# Editing a nanobody against an Alkalimarinus DUF4123 protein

The target was a DUF4123 domain-containing protein from Alkalimarinus, possibly one domain of a longer chain. The site lay mostly on its loops.

Target sequence: MSSLKSDLQLATLVLSETDAFDYLLIDGVKMEPVLQWVYQHIDNPEWYPLYKNTRYQDVLDISPCLVKVSIESDILHLFESELGPKGAAIWLRSPYELEVLGSTLSRLLWITTEDGRYLHYRFYDPTSLSRLMPALTSDECAELYRGTESITWFNAQQQSWQKMTLPKTEAPLPQPSDLVFKPQWLDALLTANE

Starting nanobody (VHH): EVQLVESGGGLVQAGGSLRLSCAASGSTFSAEMRRWYRQAPGKQRELVASIRSSGSTYYVDSVKGRFTISRDNAENTLYLQMNSLKPEDTAVYYCWDLVDEDTLEFYWGQGTQVTVSS

Predicted starting complex, target first:
Amino acid sequence: MSSLKSDLQLATLVLSETDAFDYLLIDGVKMEPVLQWVYQHIDNPEWYPLYKNTRYQDVLDISPCLVKVSIESDILHLFESELGPKGAAIWLRSPYELEVLGSTLSRLLWITTEDGRYLHYRFYDPTSLSRLMPALTSDECAELYRGTESITWFNAQQQSWQKMTLPKTEAPLPQPSDLVFKPQWLDALLTANE
Amino acid sequence: EVQLVESGGGLVQAGGSLRLSCAASGSTFSAEMRRWYRQAPGKQRELVASIRSSGSTYYVDSVKGRFTISRDNAENTLYLQMNSLKPEDTAVYYCWDLVDEDTLEFYWGQGTQVTVSS
């Protein structure tokens, strides 16, 4: 059901068509300042900072920022040539509107380990995606990233574009208390050597 | 485990200058990003200036050309040179250090008051 694809050309991966919305998720630390970039490149932008209504409310300006985009805009070119290769953004497709998707994704920012520890997780970091995705089963991917139809990012180690496609589901969006990371997932994320 | 202590605040007349310092103690390091924030009474805390370990800087529009952020890695100290001060700059100024970009480990200082009189 969930499938991982890789290609040297972004256009091959992003042009799959469904009745879904396109989004950029921009790393607010790597793209400082995110909102200046957004307003420079998008007329009347719609955006959602994932730290909104979270413990990191006081640092909204470094928040990963979800931005509604169009595949037909210049934004796809900027993602391909600049944001993706810098590891500063990932491309998402989702049937959900901005605030629903944003609040759902915000729950991924903090994970619980099996021993009950609570950790900040940068799920939008292309290095983390490249490490974690191979360690997940299809069902684990679908459960963890429920709310998204696909995630596309640049793998700098392999110098290739990668896309994870998730199956459609009628299951409810995930709750924060349902996210407990397995030790092997944490091992994959914490590997220092690449 | 990292503690940040601001100093150099005070009362100054409009058009005057102040230099804020932020000393870091504990595990020191090269913080990946260091910042000054400020909070006026009844308002939300806002970014003022940022400097990366690379030396790259960012300033909000309201302070560009008047404020200069710098860091002294040998002394583990962050500075904010504030020139041409305006009453609107009156706030508590906070130092902020991002120690680890991968885990988003950061620390706040306790703040120093800056008051600019007309």
């Amino acid at each position: 059901m969930s499938s991982l694809k890789s290609d040297l050309q972004l256009a091959t991966l992003v042009l799959s068509e469904t009745d879904a919305f396109d989004y950029l998720l921009i790393d607010g630390v790597k793209m400082e300042p995110v909102l200046q970039w957004v307003y420079q490149h998008i007329d009347n932008p719609e955006w959602y900072p994932l730290y909104k209504n979270t413990r990191y409310q006081d640092v909204l300006d470094i928040s990963p920022c979800l931005v509604k985009v169009s595949i037909e805009s210049d934004i796809l070119h900027l993602f391909e040539s600049e944001l993706g290769p810098k590891g500063a953004a990932i491309w998402l497709r989702s049937p959900y509107e901005l605030e629903v998707l944003g609040s759902t994704l915000s729950r991924l920012l903090w994970i619980t380990t099996e021993d009950g520890r609570y950790l900040h997780y940068r799920f939008y970091d292309p290095t983390s995606l490249s490490r974690l995705m191979p360690a997940l089963t299809s069902d684990e991917c679908a459960e963890l990233y429920r709310g998204t139809e696909s995630i596309t990012w640049f793998n700098a180690q392999q110098q290739s574009w990668q896309k994870m496609t998730l199956p459609k589901t009628e299951a409810p969006l995930p709750q924060p208390s349902d996210l407990v990371f397995k030790p092997q997932w944490l091992d994959a994320l914490l590997t220092a050597n690449e | 485990e990292v503690q940040l202590v601001e100093s150099g605040g005070g009362l100054v007349q409009a058009g005057g200058s102040l230099r804020l310092s932020c000393a870091a103690s504990g595990s020191t390091f090269s913080a990946e990003m260091r910042r000054w924030y400020r909070q006026a009474p009844g308002k939300q805390r806002e970014l003022v200036a940022s400097i990366r370990s690379s030396g790259s800087t960012y300033y909000v529009d309201s302070v560009k050309g008047r404020f200069t952020i710098s860091r002294d890695n040998a002394e583990n100290t962050l500075y904010l040179q504030m020139n041409s001060l305006k009453p609107e700059d009156t706030a508590v100024y906070y130092c902020w250090d991002l120690v680890d970009e991968d885990t988003l480990e950061f620390y706040w200082g306790q703040g120093t008051q800056v008051t600019v009189s007309s």

At this site the target offered acidic residues (D27, E32, D58, D61), nonpolar ones (V29, P33, V59, I62), the rings of Y51, Y56, H120 and Y124, and the basic R55 and R122. Numbering is sequential along each chain and follows no antibody scheme.

All structures and binding outcomes here were predicted by computation, and none was measured. Each step edited the best design so far, called the reference, and was compared with it.

## Step 1: L104M

The L104M variant seemed, in the prediction, to bind the target far more strongly than the starting design. In CDR3, L104 had rested against target Y51, H120 and R122. Methionine gave up Y51, kept the others and reached target V29 and I62, while the backbone hydrogen bond to target Y56 remained. Its longer, unbranched chain may have fitted this uneven surface better. The variant became the reference.

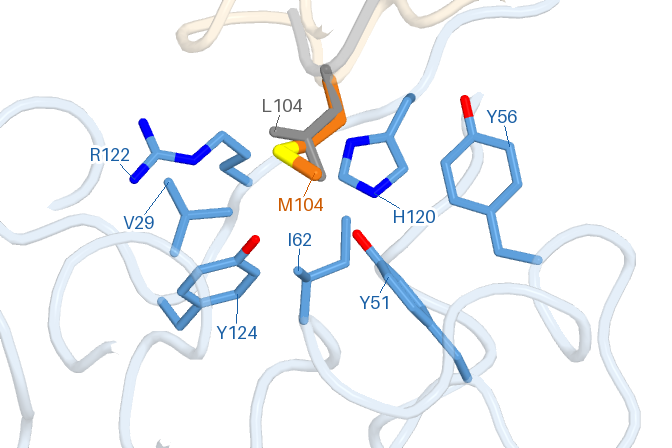
L104M, with the old side chain in gray, the new one in orange and target residues, including V29, I62, H120 and R122, in blue. Here and below, any dashes link polar atoms that lie close in one sampled model; some don't hold up in repeat predictions, and the text doesn't count them.

## Step 2: T103N+F106W

Versus the reference, T103N+F106W was predicted to be the weaker binder. In CDR3, position 103 only grazed target H120 with either side chain. W106 kept the phenylalanine's contacts with target Y56 and V59 and added I62, which binder M104 no longer reached. Binder W108 gained a hydrogen bond to target D58. The larger ring may have displaced the methionine, though neither edit was tested alone. Both were dropped.

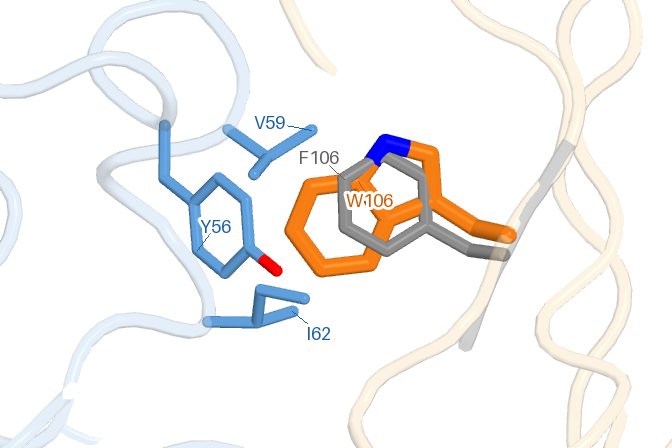
F106W beside target Y56, V59 and I62.

## Step 3: R35G

After R35G, the predicted affinity was far lower. R35 in CDR1 had formed salt bridges with target E32 and D61, and without it the nanobody could not be placed reliably. Glycine presumably left those acids without a key positive partner and may also have loosened the backbone. R35 stayed.

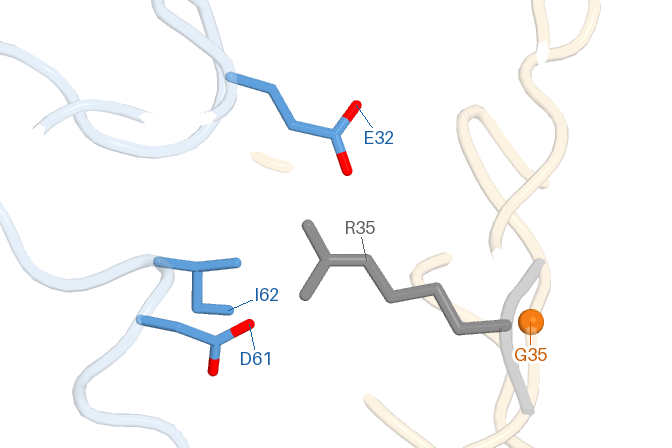
R35G laid onto the earlier design's pose, near target E32, D61 and I62.

## Step 4: L98T+F106R

The modelled L98T+F106R variant appeared to bind far less strongly than the reference. In CDR3, L98 had touched target V29, and F106 had covered target Y56 and V59. The variant gave no trustworthy complex from which to read new contacts. Putting polar side chains against these largely nonpolar surfaces was a plausible cause, but the share of each edit was unknown. Neither was kept.

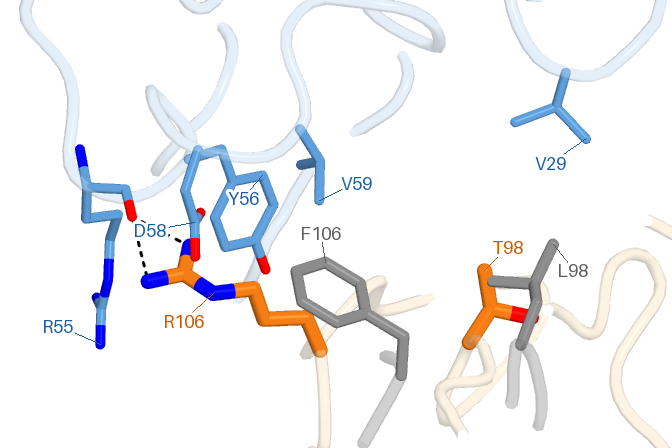
L98T+F106R with target V29, Y56, D58 and V59.

## Step 5: Y58E+E101A

Against the reference, Y58E+E101A was computed to be much the weaker binder. Y58 in CDR2 had leaned on target P33, whereas glutamate found no lasting partner. In CDR3, A101 traded contact with target V29 for a backbone hydrogen bond to target R122.

Elsewhere, binder R45 and W108 engaged target D58, but the hydrogen bonds from binder Y37 to target D61 and from binder S50 to target E32 disappeared. Losing a ring and adding negative charge near an acidic site may both have hurt. The reference was unchanged.

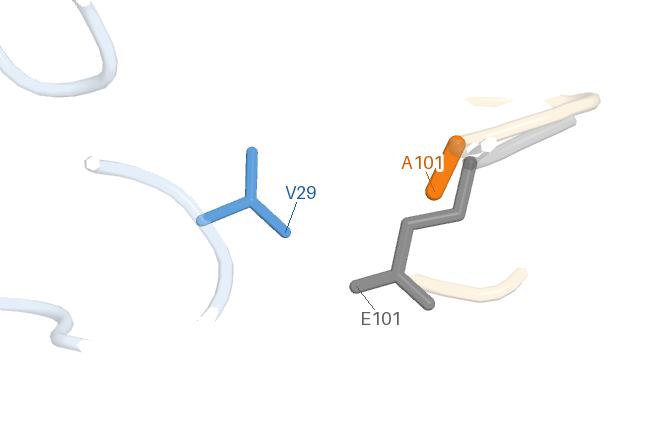
E101A next to target V29.

## Step 6: M33K+R35K

With M33K+R35K, the expected affinity was about the same. In CDR1, K35 preserved the salt bridges to target E32 and D61, suggesting that positive charge mattered more there than arginine's shape. M33 had touched target V29 and E32. K33 still touched V29, hydrogen-bonded to its backbone and paired with the charge of E32.

Binder R52 lost those same polar interactions, so lysine seemed mainly to take over an existing role. Binder S50 also lost its bond to target E32, while the framework gained contacts around target D58. The edits were not carried forward.

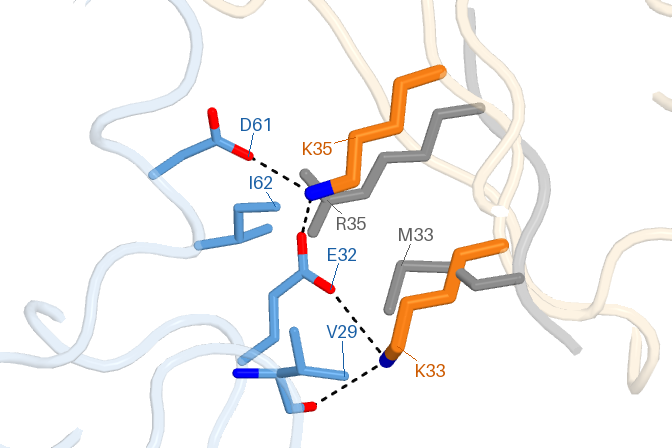
M33K+R35K with target V29, E32, D61 and I62.

## Step 7: S50T+F106Y

It seemed from the prediction that S50T+F106Y bound more strongly than the reference. In CDR2, T50 kept serine's hydrogen bond to target E32 and also nestled against that residue. Y106 stayed on target V59 but exchanged Y56 for D58, with which it formed a hydrogen bond.

Binder E101 gained a salt bridge to target R122 while coming close to the like-charged D27. Binder M104 lost its contacts with target V29 and I62 and its backbone bond to Y56. The added methyl, the added hydroxyl or both may have outweighed those losses. This variant became the reference.

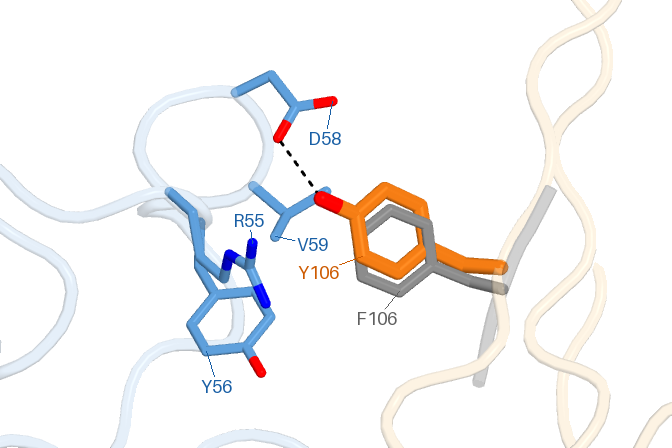
F106Y among target R55, Y56, D58 and V59.

## Step 8: W96G

Versus the reference, W96G was predicted to be a far weaker binder. W96 in CDR3 had covered target V59 and I62, and glycine made no stable contact. Binder Y106 and W108 also lost their hydrogen bonds to target D58. The indole probably both buried a hydrophobic patch and supported its neighbours. W96 was retained.

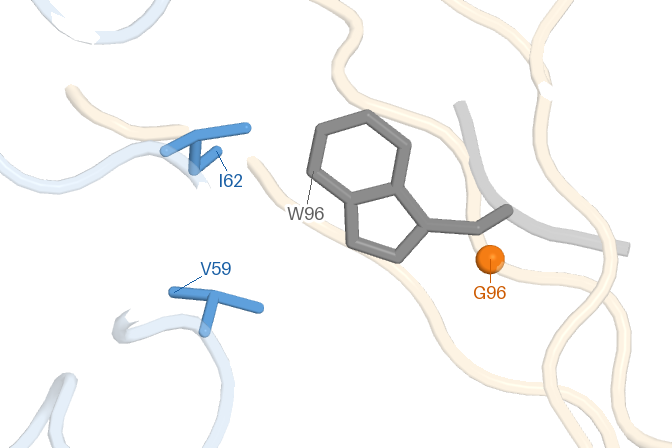
W96G opposite target V59 and I62.

## Step 9: E101R

After E101R, the computed affinity was lower. Glutamate had touched target V29 and formed a salt bridge with target R122, despite lying near the acidic D27. Arginine lost the favorable contacts and sat near target K30 and R122, which likely repelled it. The edit was discarded.

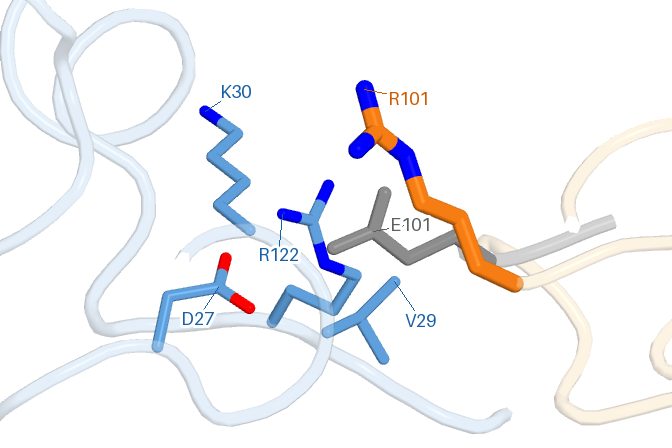
E101R among target D27, V29, K30 and R122.

## Step 10: T50Y+T103Y

The T50Y+T103Y variant appeared, as modelled, to bind less strongly than the reference. Y50 still lay against target E32, but its hydrogen bond now went to the backbone, and binder M33 lost target V29. Y103 skimmed target H120, as threonine had, and also brushed L190. Tyrosine may have been too bulky at position 50, although the paired edits left this unsettled. Both threonines stayed.

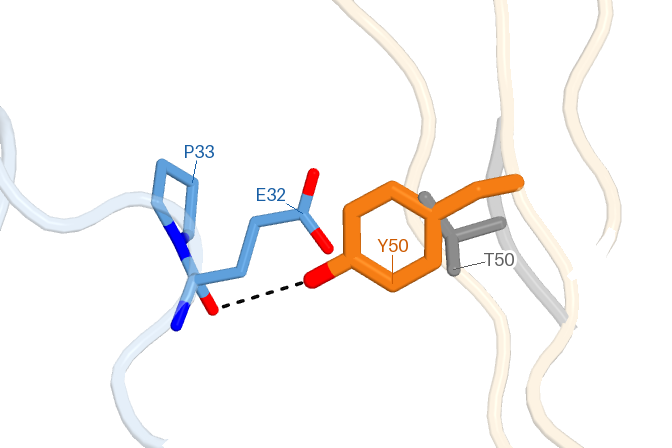
T50Y beside target E32 and P33.

## Step 11: D100N+E101Y

Compared with the reference, D100N+E101Y was predicted to be the stronger binder. Position 100 in CDR3 had no persistent target contact before or after. Y101 gave up the salt bridge to target R122 but lay against target D27, V29 and R122 and hydrogen-bonded to D27 and Y124. Binder Y106 also picked up target Y56.

A neutral ring with a hydroxyl plausibly suited this patch of mixed charge better than either glutamate or arginine, though an indirect contribution from D100N could not be excluded. Both edits entered the reference.

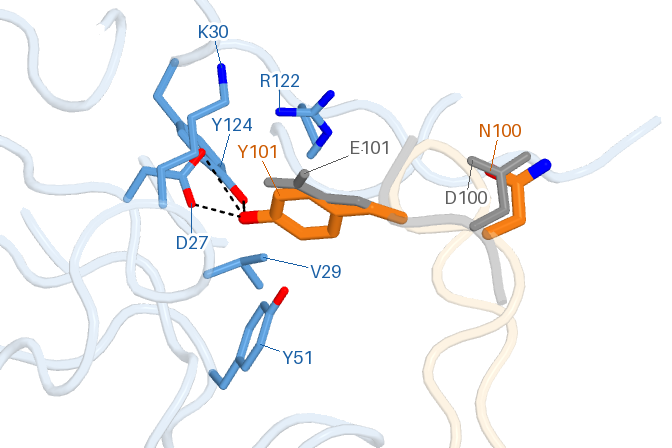
D100N+E101Y with target D27, V29, R122 and Y124.

## Step 12: T103L+Y106V

Following T103L+Y106V, the modelled affinity was much lower. L103, like threonine, hardly reached target H120. V106 kept target Y56 but lost V59 and D58, including the hydrogen bond. Binder Y101 also changed partners, leaving target D27's surface and its bond to Y124 for contact with K30 and a bond to R122. Valine was probably too short to replace the ring, although its effect was not isolated. The reference stood.

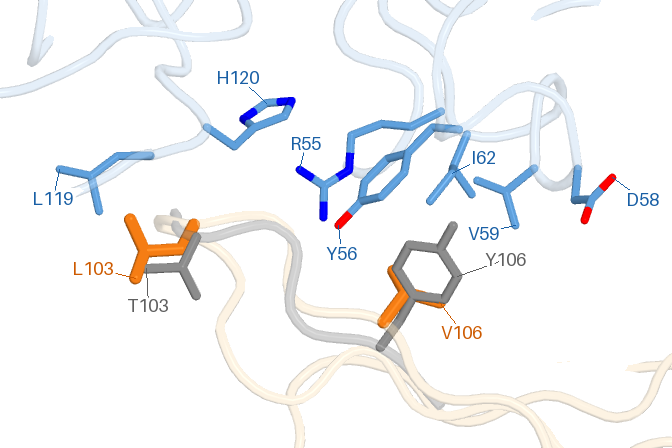
T103L+Y106V with target Y56, D58, V59 and H120.

## Step 13: R52S+Y106W

The prediction suggested that R52S+Y106W bound far less strongly than the reference. R52 in CDR2 had supplied a salt bridge to target E32 and a hydrogen bond to the backbone of target V29, and serine supplied neither. W106 covered target Y56 and V59 but no longer engaged D58. Each edit removed polar interactions, so either could have caused the decline. Both were set aside.

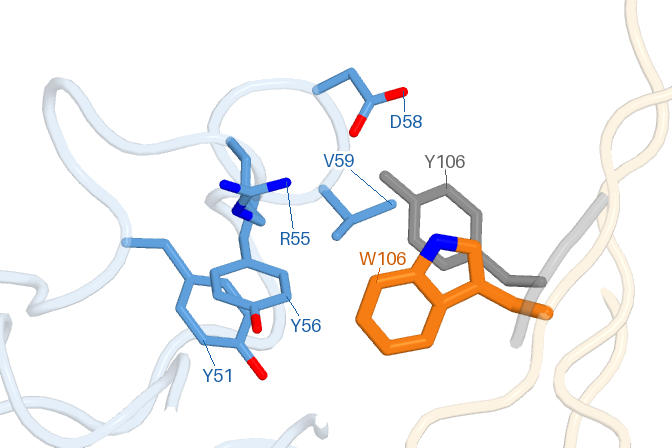
Y106W near target Y56, D58 and V59.

## Step 14: R35P

Versus the reference, R35P was expected to be by far the weaker binder. Proline lost the salt bridges to target E32 and D61 and held no contact of its own. Binder T50 lost its hydrogen bond to target E32, and binder M33 left target V29. As with glycine, the missing charge was the likely cause, perhaps compounded by backbone strain. R35 was kept.

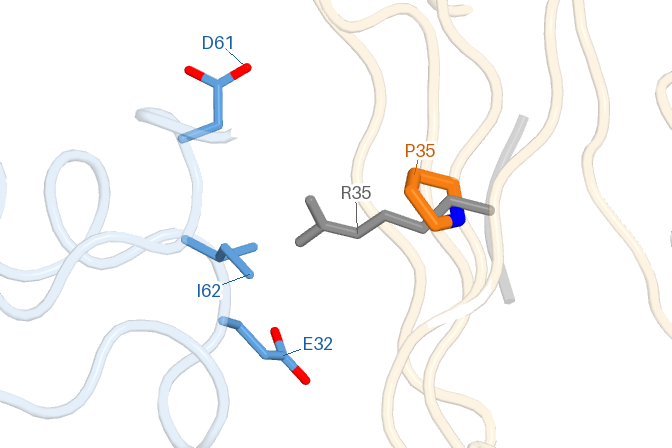
R35P facing target E32, D61 and I62.

## Step 15: M33I+M104L

After M33I+M104L, the predicted affinity was far lower. I33 only brushed target V29, where methionine had made firm contact. L104 touched the same target residues as M104 (Y51, Y56 and H120), while binder Y58 lost target E32 and binder Y106 lost target Y56. These modest changes did not fully explain so large a drop, although it agreed with the preference for methionine in step 1. Neither edit was adopted.

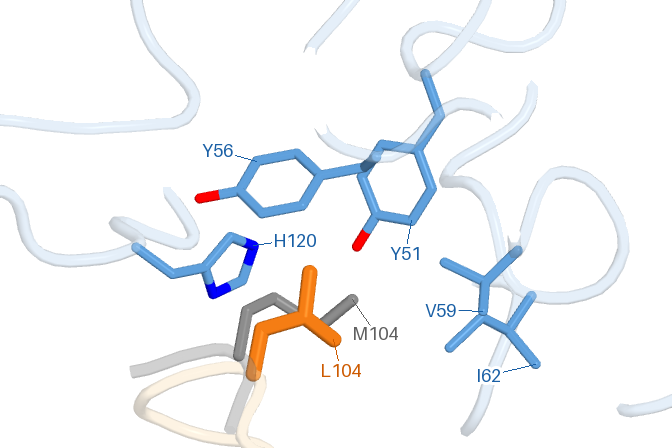
M104L among target Y51, Y56 and H120.

## Step 16: Y106R

The Y106R variant seemed, by computation, to bind far less strongly than the reference. Arginine stayed against target Y56 and D58, formed a salt bridge with D58 and hydrogen-bonded to the backbone of target R55. However, it lost target V59, binder Y37 came away from target D61, and binder M33 left target V29. The new charge pair apparently could not make up for the ring's fit. Y106 remained.

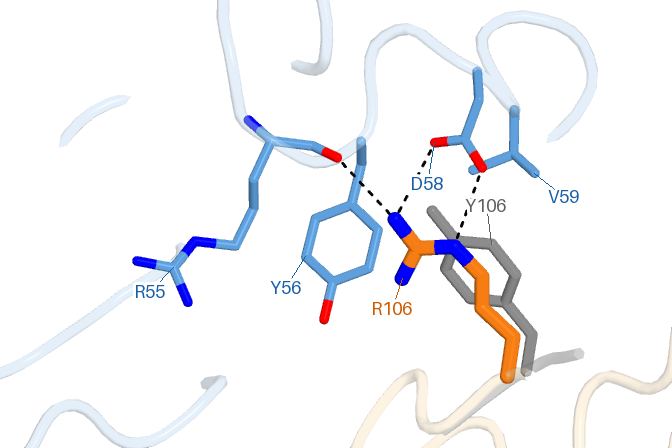
Y106R with target R55, Y56, D58 and V59.

## Step 17: Y101R

Relative to the reference, Y101R was modelled as a much weaker binder. Arginine formed a salt bridge with target D27 and still touched V29, but the hydrogen bond to target Y124 was gone. As in step 9, its charge lay near target K30 and R122, which probably offset the attraction to D27. The edit was dropped.

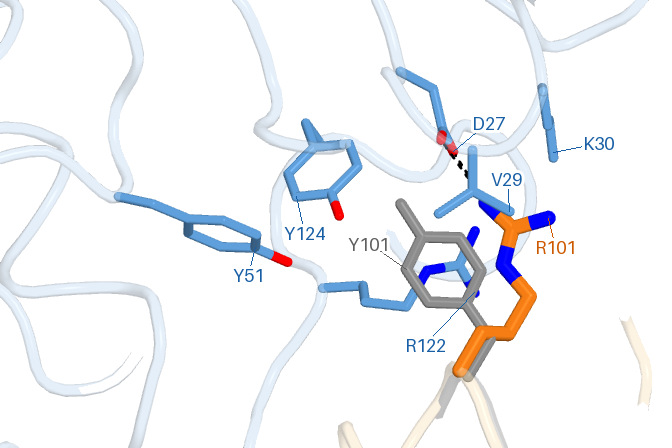
Y101R amid target D27, K30, R122 and Y124.

## Step 18: R52Y+Y101Q

With R52Y+Y101Q, the computed affinity was far lower. Y52 touched and hydrogen-bonded to target E32 but lacked arginine's salt bridge and its bond to the target V29 backbone. Q101 kept a hydrogen bond to target D27 and contact with V29 and R122, but lost Y124. Both replacements seemed to be only partial substitutes, and their costs could not be separated. Neither was kept.

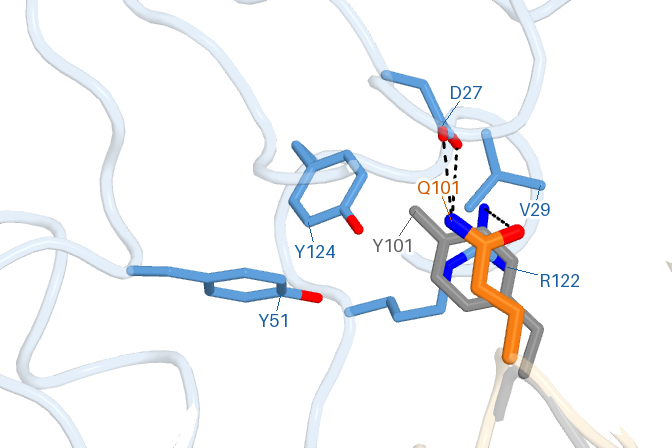
Y101Q with target D27, V29, R122 and Y124.

## Final design: S50T+D100N+E101Y+L104M+F106Y

The best design overall came from step 11. Its interface was modelled with confidence, and it was predicted to bind far more strongly than the starting nanobody.

Final sequence: EVQLVESGGGLVQAGGSLRLSCAASGSTFSAEMRRWYRQAPGKQRELVATIRSSGSTYYVDSVKGRFTISRDNAENTLYLQMNSLKPEDTAVYYCWDLVNYDTMEYYWGQGTQVTVSS

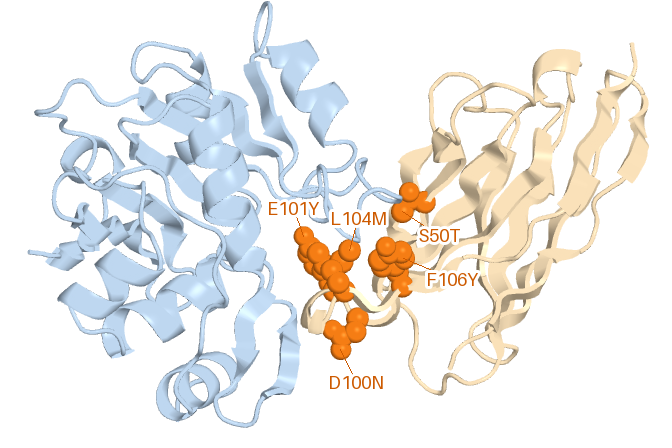
The whole final complex, with the target in pale blue, the binder in pale orange and the side chains that differ from the start as orange spheres.

## What the predictions favored

Opposite target E32 and D61, the predictions favored positive charge at binder position 35. Arginine served, and lysine was tolerated alongside M33K. Binder R52, a small hydroxyl-bearing residue at 50, and Y37 and Y58 completed this part of the interface.

The target's nonpolar surfaces called for hydrophobic cover: binder W96 over target V59 and I62, binder M33 and L98 on target V29, and flexible methionine in preference to leucine at 104. Tyrosine was favored at binder positions 101 and 106, where it combined ring contact with hydrogen bonds, to target D27 and Y124 from the former and to target D58 from the latter. Each tyrosine arrived with a second edit, so its individual gain remained uncertain. Binder positions 100 and 103 made little direct contact.

The clearest things to avoid, each shown by a single edit, were glycine or proline at 35, glycine at 96, and arginine at 101 or 106, even where it formed a new salt bridge. Paired edits argued more tentatively against tryptophan or valine at 106, a bulky ring at 50, an acid at binder position 58 and the removal of positive charge at 52.